Interviewer: What surface of the target does the binder cover?

Designer: A patch of strands and loops on an N-acetyltransferase from Asticcacaulis, where hydrophobic side chains lie beside exposed backbone. Every structure and outcome here is computed, so real binding may differ.

Interviewer: The target is: MLSPLTFSDVTALTQVFASAETARMTHDIPHPFALEDAFGFLSMAMTQHSRRFPKWGIRLGDRLIGVILFSETVGQDSFGPQMSLFIAHPYQNHGYGTEAVTAALGWLRTHGGAKIVHAAHFADNTASAQVLIRSGFLYTGRRTQETSLMRHGPHTALHLIKIL

The starting minibinder, 86 residues long, is: MKKSEEEEALEYYLRILKFLLEMIKRLKAQIEEMEDDDDDDDDDEEEQKFIKEMMEMTIKQIVKELPKVIEDFEEELKKIKKKEKR

Predicted complex (target, then binder):
């Protein structure tokens, strides 16, 4: 189930980002992920004032198991929002990521003003790759060198799009 | 200068069409470059094969989606032609 993130999610969010393995595959998620990091994450998500694009919690019953965010993009190659997806480590590889992305894309197709959704993952992030491929994202052939807070040096990121 | 909603939509679809065509060209060039290096002693052969297959799939899916994008473009063009005939 998808529903908006709120500051009442702050404690649950520390569990979503509890894994060092997950943190290594993100740009700016630290490990350990403390309560002040969760407040920072929610503050950043809530201060993005794009009312066109959602910032949702992924919930299994009352439990927050992940987040899915859509951010405005800028530049000559920007044709729509950037999707960011995070699934808590114990819930990875259960199809929850693919289910959440599919539902979010369905909502964007009927409510959004964009025809293309952008995504990226570190080349060695196999879990994210599978979710994106199964959700119908297409590799664009664009590669960038990006940093991860939890790893040394830049790492290759692969870029994808979804045509809505 | 403010553009009409129809002109903005037309430009958006034109940019998407150009982007998709340029992506096909880039992917074909990358696939061809990988085939030229296929005989090299590369320890990451499985990764290279996966990337090539994904690029080929992207081309196939873009070709499948192009008619829908062209249809949307034609609809916006009809709106502009109707306005110009007045």
């Amino acid at each position: 189930m998808l529903s908006p993130l709120t500051f009442s999610d702050v404690t649950a969010l520390t569990q979503v980002f509890a894994s060092a393995e997950t943190a290594r595959m993100t740009h700016d998620i630290p490990h350990p992920f403390a309560l002040e990091d969760a407040f920072g994450f929610l503050s950043m998500a809530m201060t993005q004032h794009s009312r066109r694009f959602p910032k949702w919690g992924i919930r299994l019953g009352d439990r927050l198991i992940g987040v899915i965010l859509f951010s405005e993009t800028v530049g000559q190659d920007s044709f729509g929002p950037q999707m960011s997806l995070f699934i808590a480590h114990p819930y990875q590889n259960h199809g929850y990521g693919t289910e959440a992305v599919t539902a979010a894309l369905g909502w964007l197709r009927t409510h959004g003003g964009a025809k293309i959704v952008h995504a990226a993952h570190f080349a060695d992030n196999t879990a994210s790759a599978q979710v994106l491929i199964r959700s119908g994202f297409l590799y664009t052939g664009r590669r960038t060198q990006e940093t991860s807070l939890m790893r040394h040096g830049p790492h290759t990121a692969l870029h994808l799009i979804k045509i809505l | 200068m403010k553009k009409s909603e129809e002109e903005e939509a037309l430009e958006y679809y034109l940019r998407i069409l150009k982007f998709l065509l340029e992506m096909i060209k880039r992917l074909k060039a990358q696939i061809e470059e990988m085939e030229d290096d296929d005989d090299d002693d590369d320890d990451d052969e499985e990764e290279q094969k996966f990337i090539k297959e994904m690029m080929e799939m992207t081309i196939k899916q873009i070709v499948k989606e192009l008619p829908k994008v062209i249809e949307d473009f034609e609809e916006e063009l009809k709106k502009i032609k109707k306005k110009e005939k007045r």

How do they meet?

Designer: The binder's first helix lies against target Phe79, Lys115, Ile116, Thr140 and Ile161. Its second covers Leu138, Tyr139 and Ile163.

Interviewer: Each step mutates the incumbent, the best binder so far. Do threonine 58 to arginine and glutamate 65 to methionine hurt or help?

Designer: They hurt predicted binding. Binder Thr58 lies against target Leu138 and Tyr139, hydrogen bonding to the latter's backbone, while Glu65 touches target Ile163. The variant has no reliable placement. Arginine may be too bulky there, but neither mutation is tested alone.

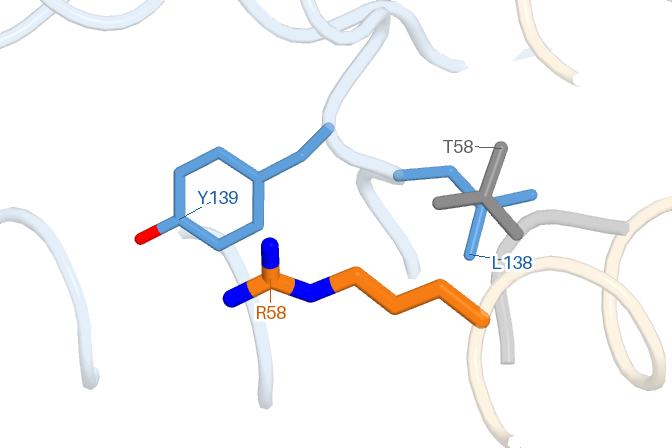
Threonine 58 to arginine near Leu138 and Tyr139, with the old side chain gray, the new orange and target residues blue. The close-ups each come from a single predicted structure, whose polar contacts are dashed; a bond that most other predictions lack is treated as absent in the text.

Interviewer: Does glutamate 65 to asparagine gain or lose affinity?

Designer: Neither; predicted affinity is about unchanged. Asparagine keeps the contact with target Ile163, suggesting the negative charge is dispensable. The starting design stays.

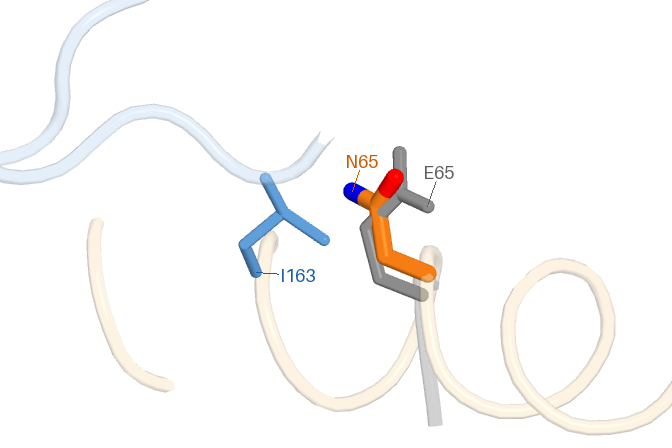
Glutamate 65 to asparagine beside target Ile163.

Interviewer: How would you classify leucine 20 to valine with methionine 23 to asparagine?

Designer: Affinity-reducing, in the prediction. Binder Leu20 covers target Ile163, and Met23 covers Thr140 and Ile161. With shorter side chains, one of them polar, no convincing complex emerges. Lost hydrophobic packing is a plausible cause.

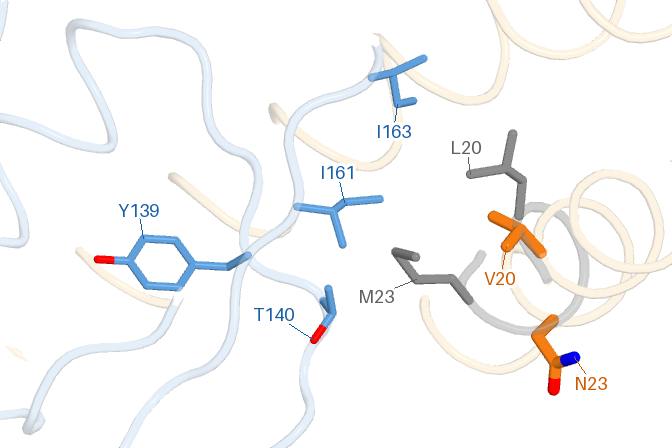
Leucine 20 to valine and methionine 23 to asparagine, overlaid on the earlier pose near target Thr140, Ile161 and Ile163.

Interviewer: Do isoleucine 16 to tyrosine and glutamate 65 to lysine do anything to binding?

Designer: Yes, they are predicted to strengthen it greatly, and this becomes the incumbent. Tyr16 keeps isoleucine's contacts with target Lys115 and Ile116, and its larger ring also reaches Phe79. Lys65 still touches target Ile163 and adds a hydrogen bond to the Leu164 backbone. Binder Tyr12 loses its hydrogen bonds to the target backbone, and Leu20 leaves Ile163. This step cannot divide the credit between the mutations.

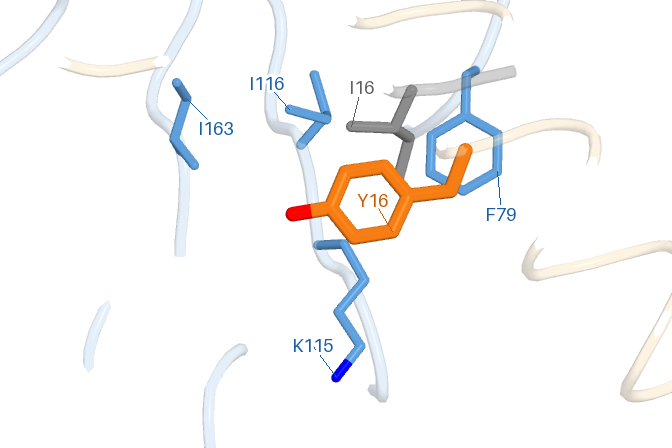
Isoleucine 16 to tyrosine among target Phe79, Lys115 and Ile116.

Interviewer: Does phenylalanine 19 to glutamate compromise binding?

Designer: Yes, severely, by prediction. The ring nestles among target Phe79, Ile116, His118 and Ile161, and with glutamate the binder finds no dependable position. Burying a charge in that largely hydrophobic spot is probably costly.

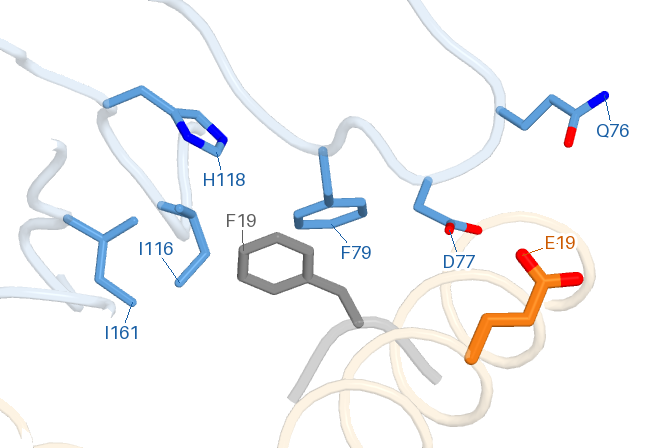
Phenylalanine 19 to glutamate, overlaid on the earlier pose near target Phe79, Ile116, His118 and Ile161.

Interviewer: Does leucine 27 to serine hurt or help?

Designer: It is expected to hurt. Leucine rests on target Thr140, whereas serine, presumably too short, makes no lasting contact. Binder Phe19 also loses target His118, and a new salt bridge from binder Arg15 to target Asp77 does not compensate.

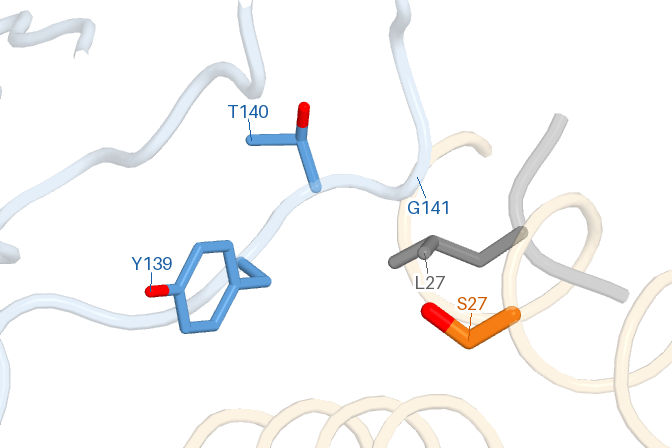
Leucine 27 to serine near target Tyr139, Thr140 and Gly141.

Interviewer: With tyrosine 16 to leucine and methionine 57 to isoleucine, is affinity gained or lost?

Designer: Lost, according to the model. Leu16 keeps target Ile116 but gives up Phe79 and Lys115, and the binder shifts. Neither residue at 57 steadily touches the target, so I suspect the missing ring, though the pairing leaves that open.

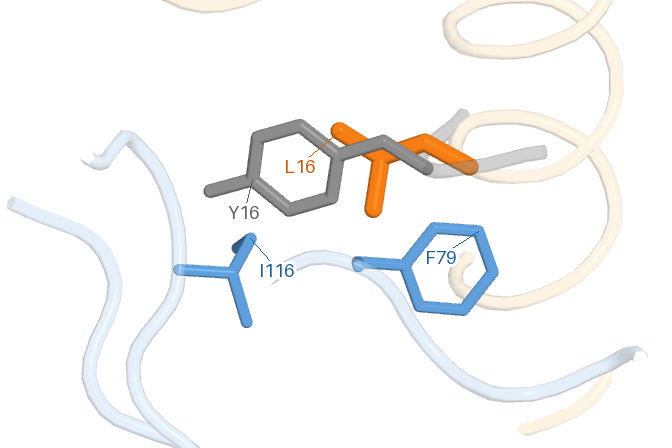
Tyrosine 16 to leucine near target Phe79 and Ile116, with the old binder overlaid on the new pose.

Interviewer: How does methionine 55 to phenylalanine classify?

Designer: As affinity-enhancing in the prediction, so it joins the incumbent. Methionine touches target Gly141; phenylalanine touches Tyr139 too. A flat ring probably suits the backbone that glycine leaves exposed. Elsewhere, binder Arg15 trades a hydrogen bond to the target's Ser78 backbone for a salt bridge with Asp77, and Met23 gains target Ile161.

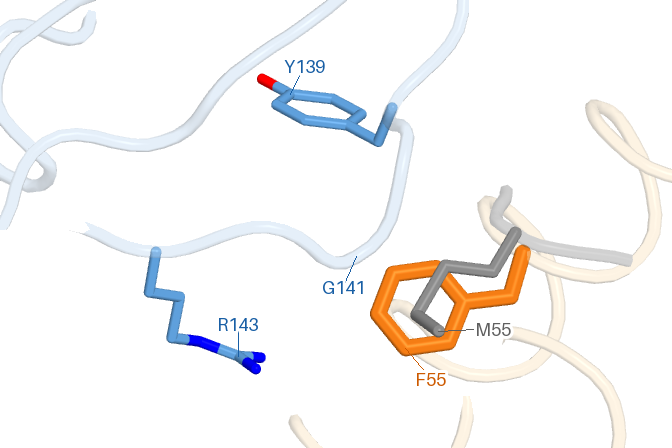
Methionine 55 to phenylalanine near target Tyr139, Gly141 and Arg143.

Interviewer: Does threonine 58 to serine do anything?

Designer: Not really; it is modelled as neutral, and the incumbent stays. Serine preserves the contact with target Leu138 and the hydrogen bond to the Tyr139 backbone. The hydroxyl seems to matter more than threonine's methyl.

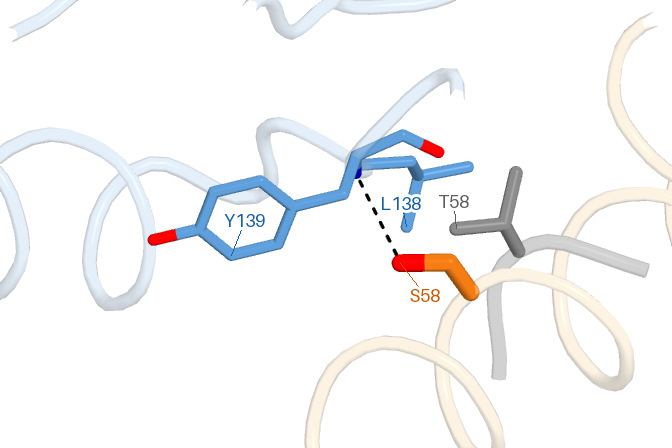
Threonine 58 to serine beside target Leu138 and Tyr139.

Interviewer: Do tyrosine 13 to asparagine and leucine 20 to alanine compromise binding?

Designer: Yes, the predicted loss is large. Yet either residue at 13 only grazes target Lys115, and neither at 20 holds a steady contact. The contacts don't explain it; perhaps the larger side chains support the binder's own fold.

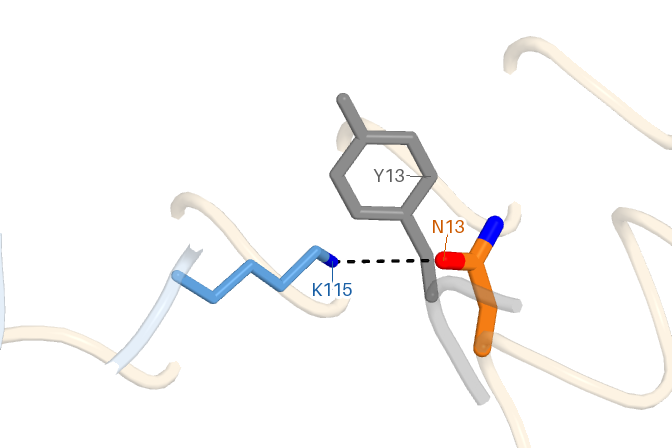
Tyrosine 13 to asparagine near target Lys115.

Interviewer: Does arginine 15 to lysine help or hurt?

Designer: Neither, in the model, so arginine stays. Lysine still leans on target Phe79 but drops the salt bridge to Asp77, which suggests that bridge contributes little.

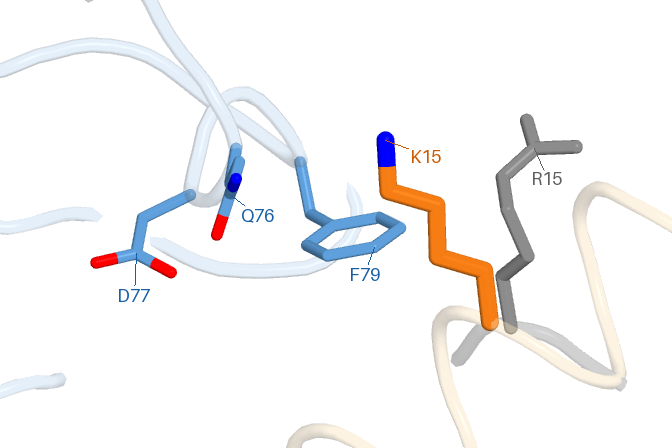
Arginine 15 to lysine near target Gln76, Asp77 and Phe79.

Interviewer: Does leucine 27 to glutamate gain or lose affinity?

Designer: It loses predicted affinity. Glutamate touches target Gly141 instead of Thr140, and the binder shifts, pulling its Arg15 off Asp77 and Phe79 despite new hydrogen bonds elsewhere. Together with the serine result, this suggests a preference for a hydrophobic side chain here.

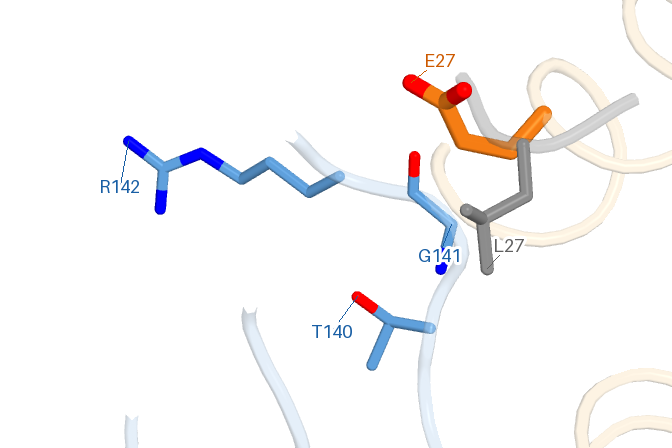
Leucine 27 to glutamate near target Thr140, Gly141 and Arg142, with the old binder overlaid on the new pose.

Interviewer: How would you classify tyrosine 16 to leucine alone?

Designer: Strongly affinity-reducing, as computed. Leucine touches target Phe79 and Ile116 but misses Lys115. The binder moves, its Phe19 leaving target Ile116 and its Phe55 leaving Gly141. This isolates the tyrosine's value: its ring seems to span the site and steady the whole interface.

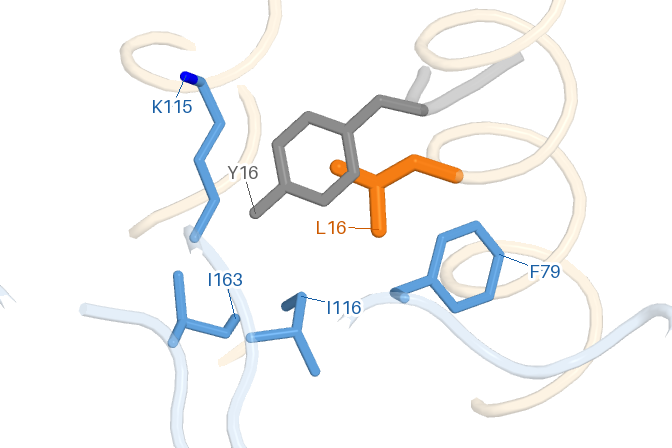
Tyrosine 16 to leucine among target Phe79, Lys115 and Ile116.

Interviewer: Do methionine 57 to glutamine and lysine 65 to isoleucine do anything?

Designer: Not really; predicted binding is similar, and the incumbent stays. Position 57 just brushes target Leu138 either way. Ile65 keeps target Ile163 without the hydrogen bond to Leu164, so that bond looks dispensable.

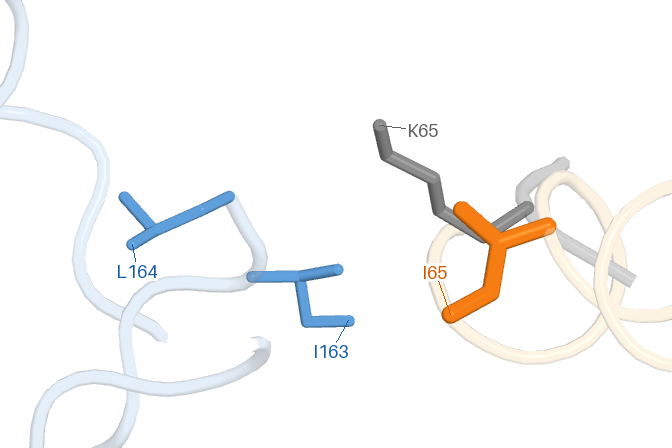
Lysine 65 to isoleucine near target Ile163 and Leu164.

Interviewer: Does lysine 65 to asparagine compromise binding?

Designer: No, it is a predicted improvement and becomes the incumbent. Asn65 keeps target Ile163 and loses the bond to Leu164, while target Lys115 gains a hydrogen bond from binder Tyr13 and a salt bridge with binder Asp72. Asparagine was neutral against glutamate in the starting design, so the benefit may be indirect and depend on the surrounding sequence.

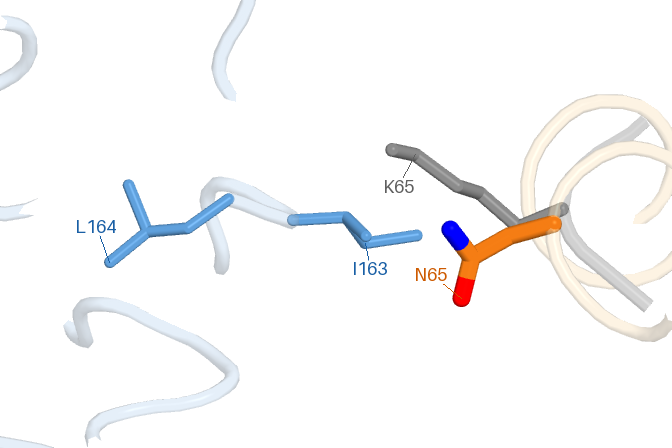
Lysine 65 to asparagine near target Ile163 and Leu164.

Interviewer: Which design is best overall?

Designer: That one, carrying isoleucine 16 to tyrosine, methionine 55 to phenylalanine and glutamate 65 to asparagine. It is predicted to bind far better than the start, with a confidently modelled interface.

Its sequence is: MKKSEEEEALEYYLRYLKFLLEMIKRLKAQIEEMEDDDDDDDDDEEEQKFIKEMFEMTIKQIVKNLPKVIEDFEEELKKIKKKEKR

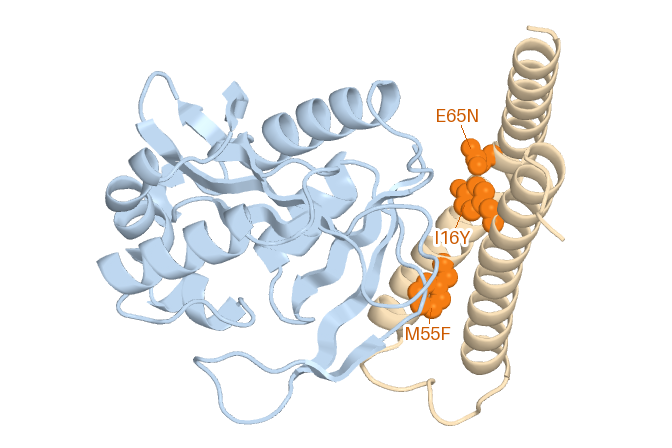
The final complex, with the target pale blue, the binder pale orange and side chains that differ from the start as orange spheres.

Interviewer: What does this target want from a binder?

Designer: The predictions favor aromatic rings: tyrosine at binder position 16 across target Phe79, Lys115 and Ile116, phenylalanine at 19 beside it, and phenylalanine at 55 over Tyr139 and Gly141. They favor leucine at 27 against target Thr140 and accept either threonine or serine at 58, bonding to the Tyr139 backbone. Position 15 takes arginine or lysine, and 65 tolerates variety, with asparagine best in the final setting.

They disfavor leucine at 16, glutamate at 19, and serine or glutamate at 27. On the less certain evidence of paired mutations, they also argue against arginine at 58 and against shrinking Tyr13, Leu20 or Met23.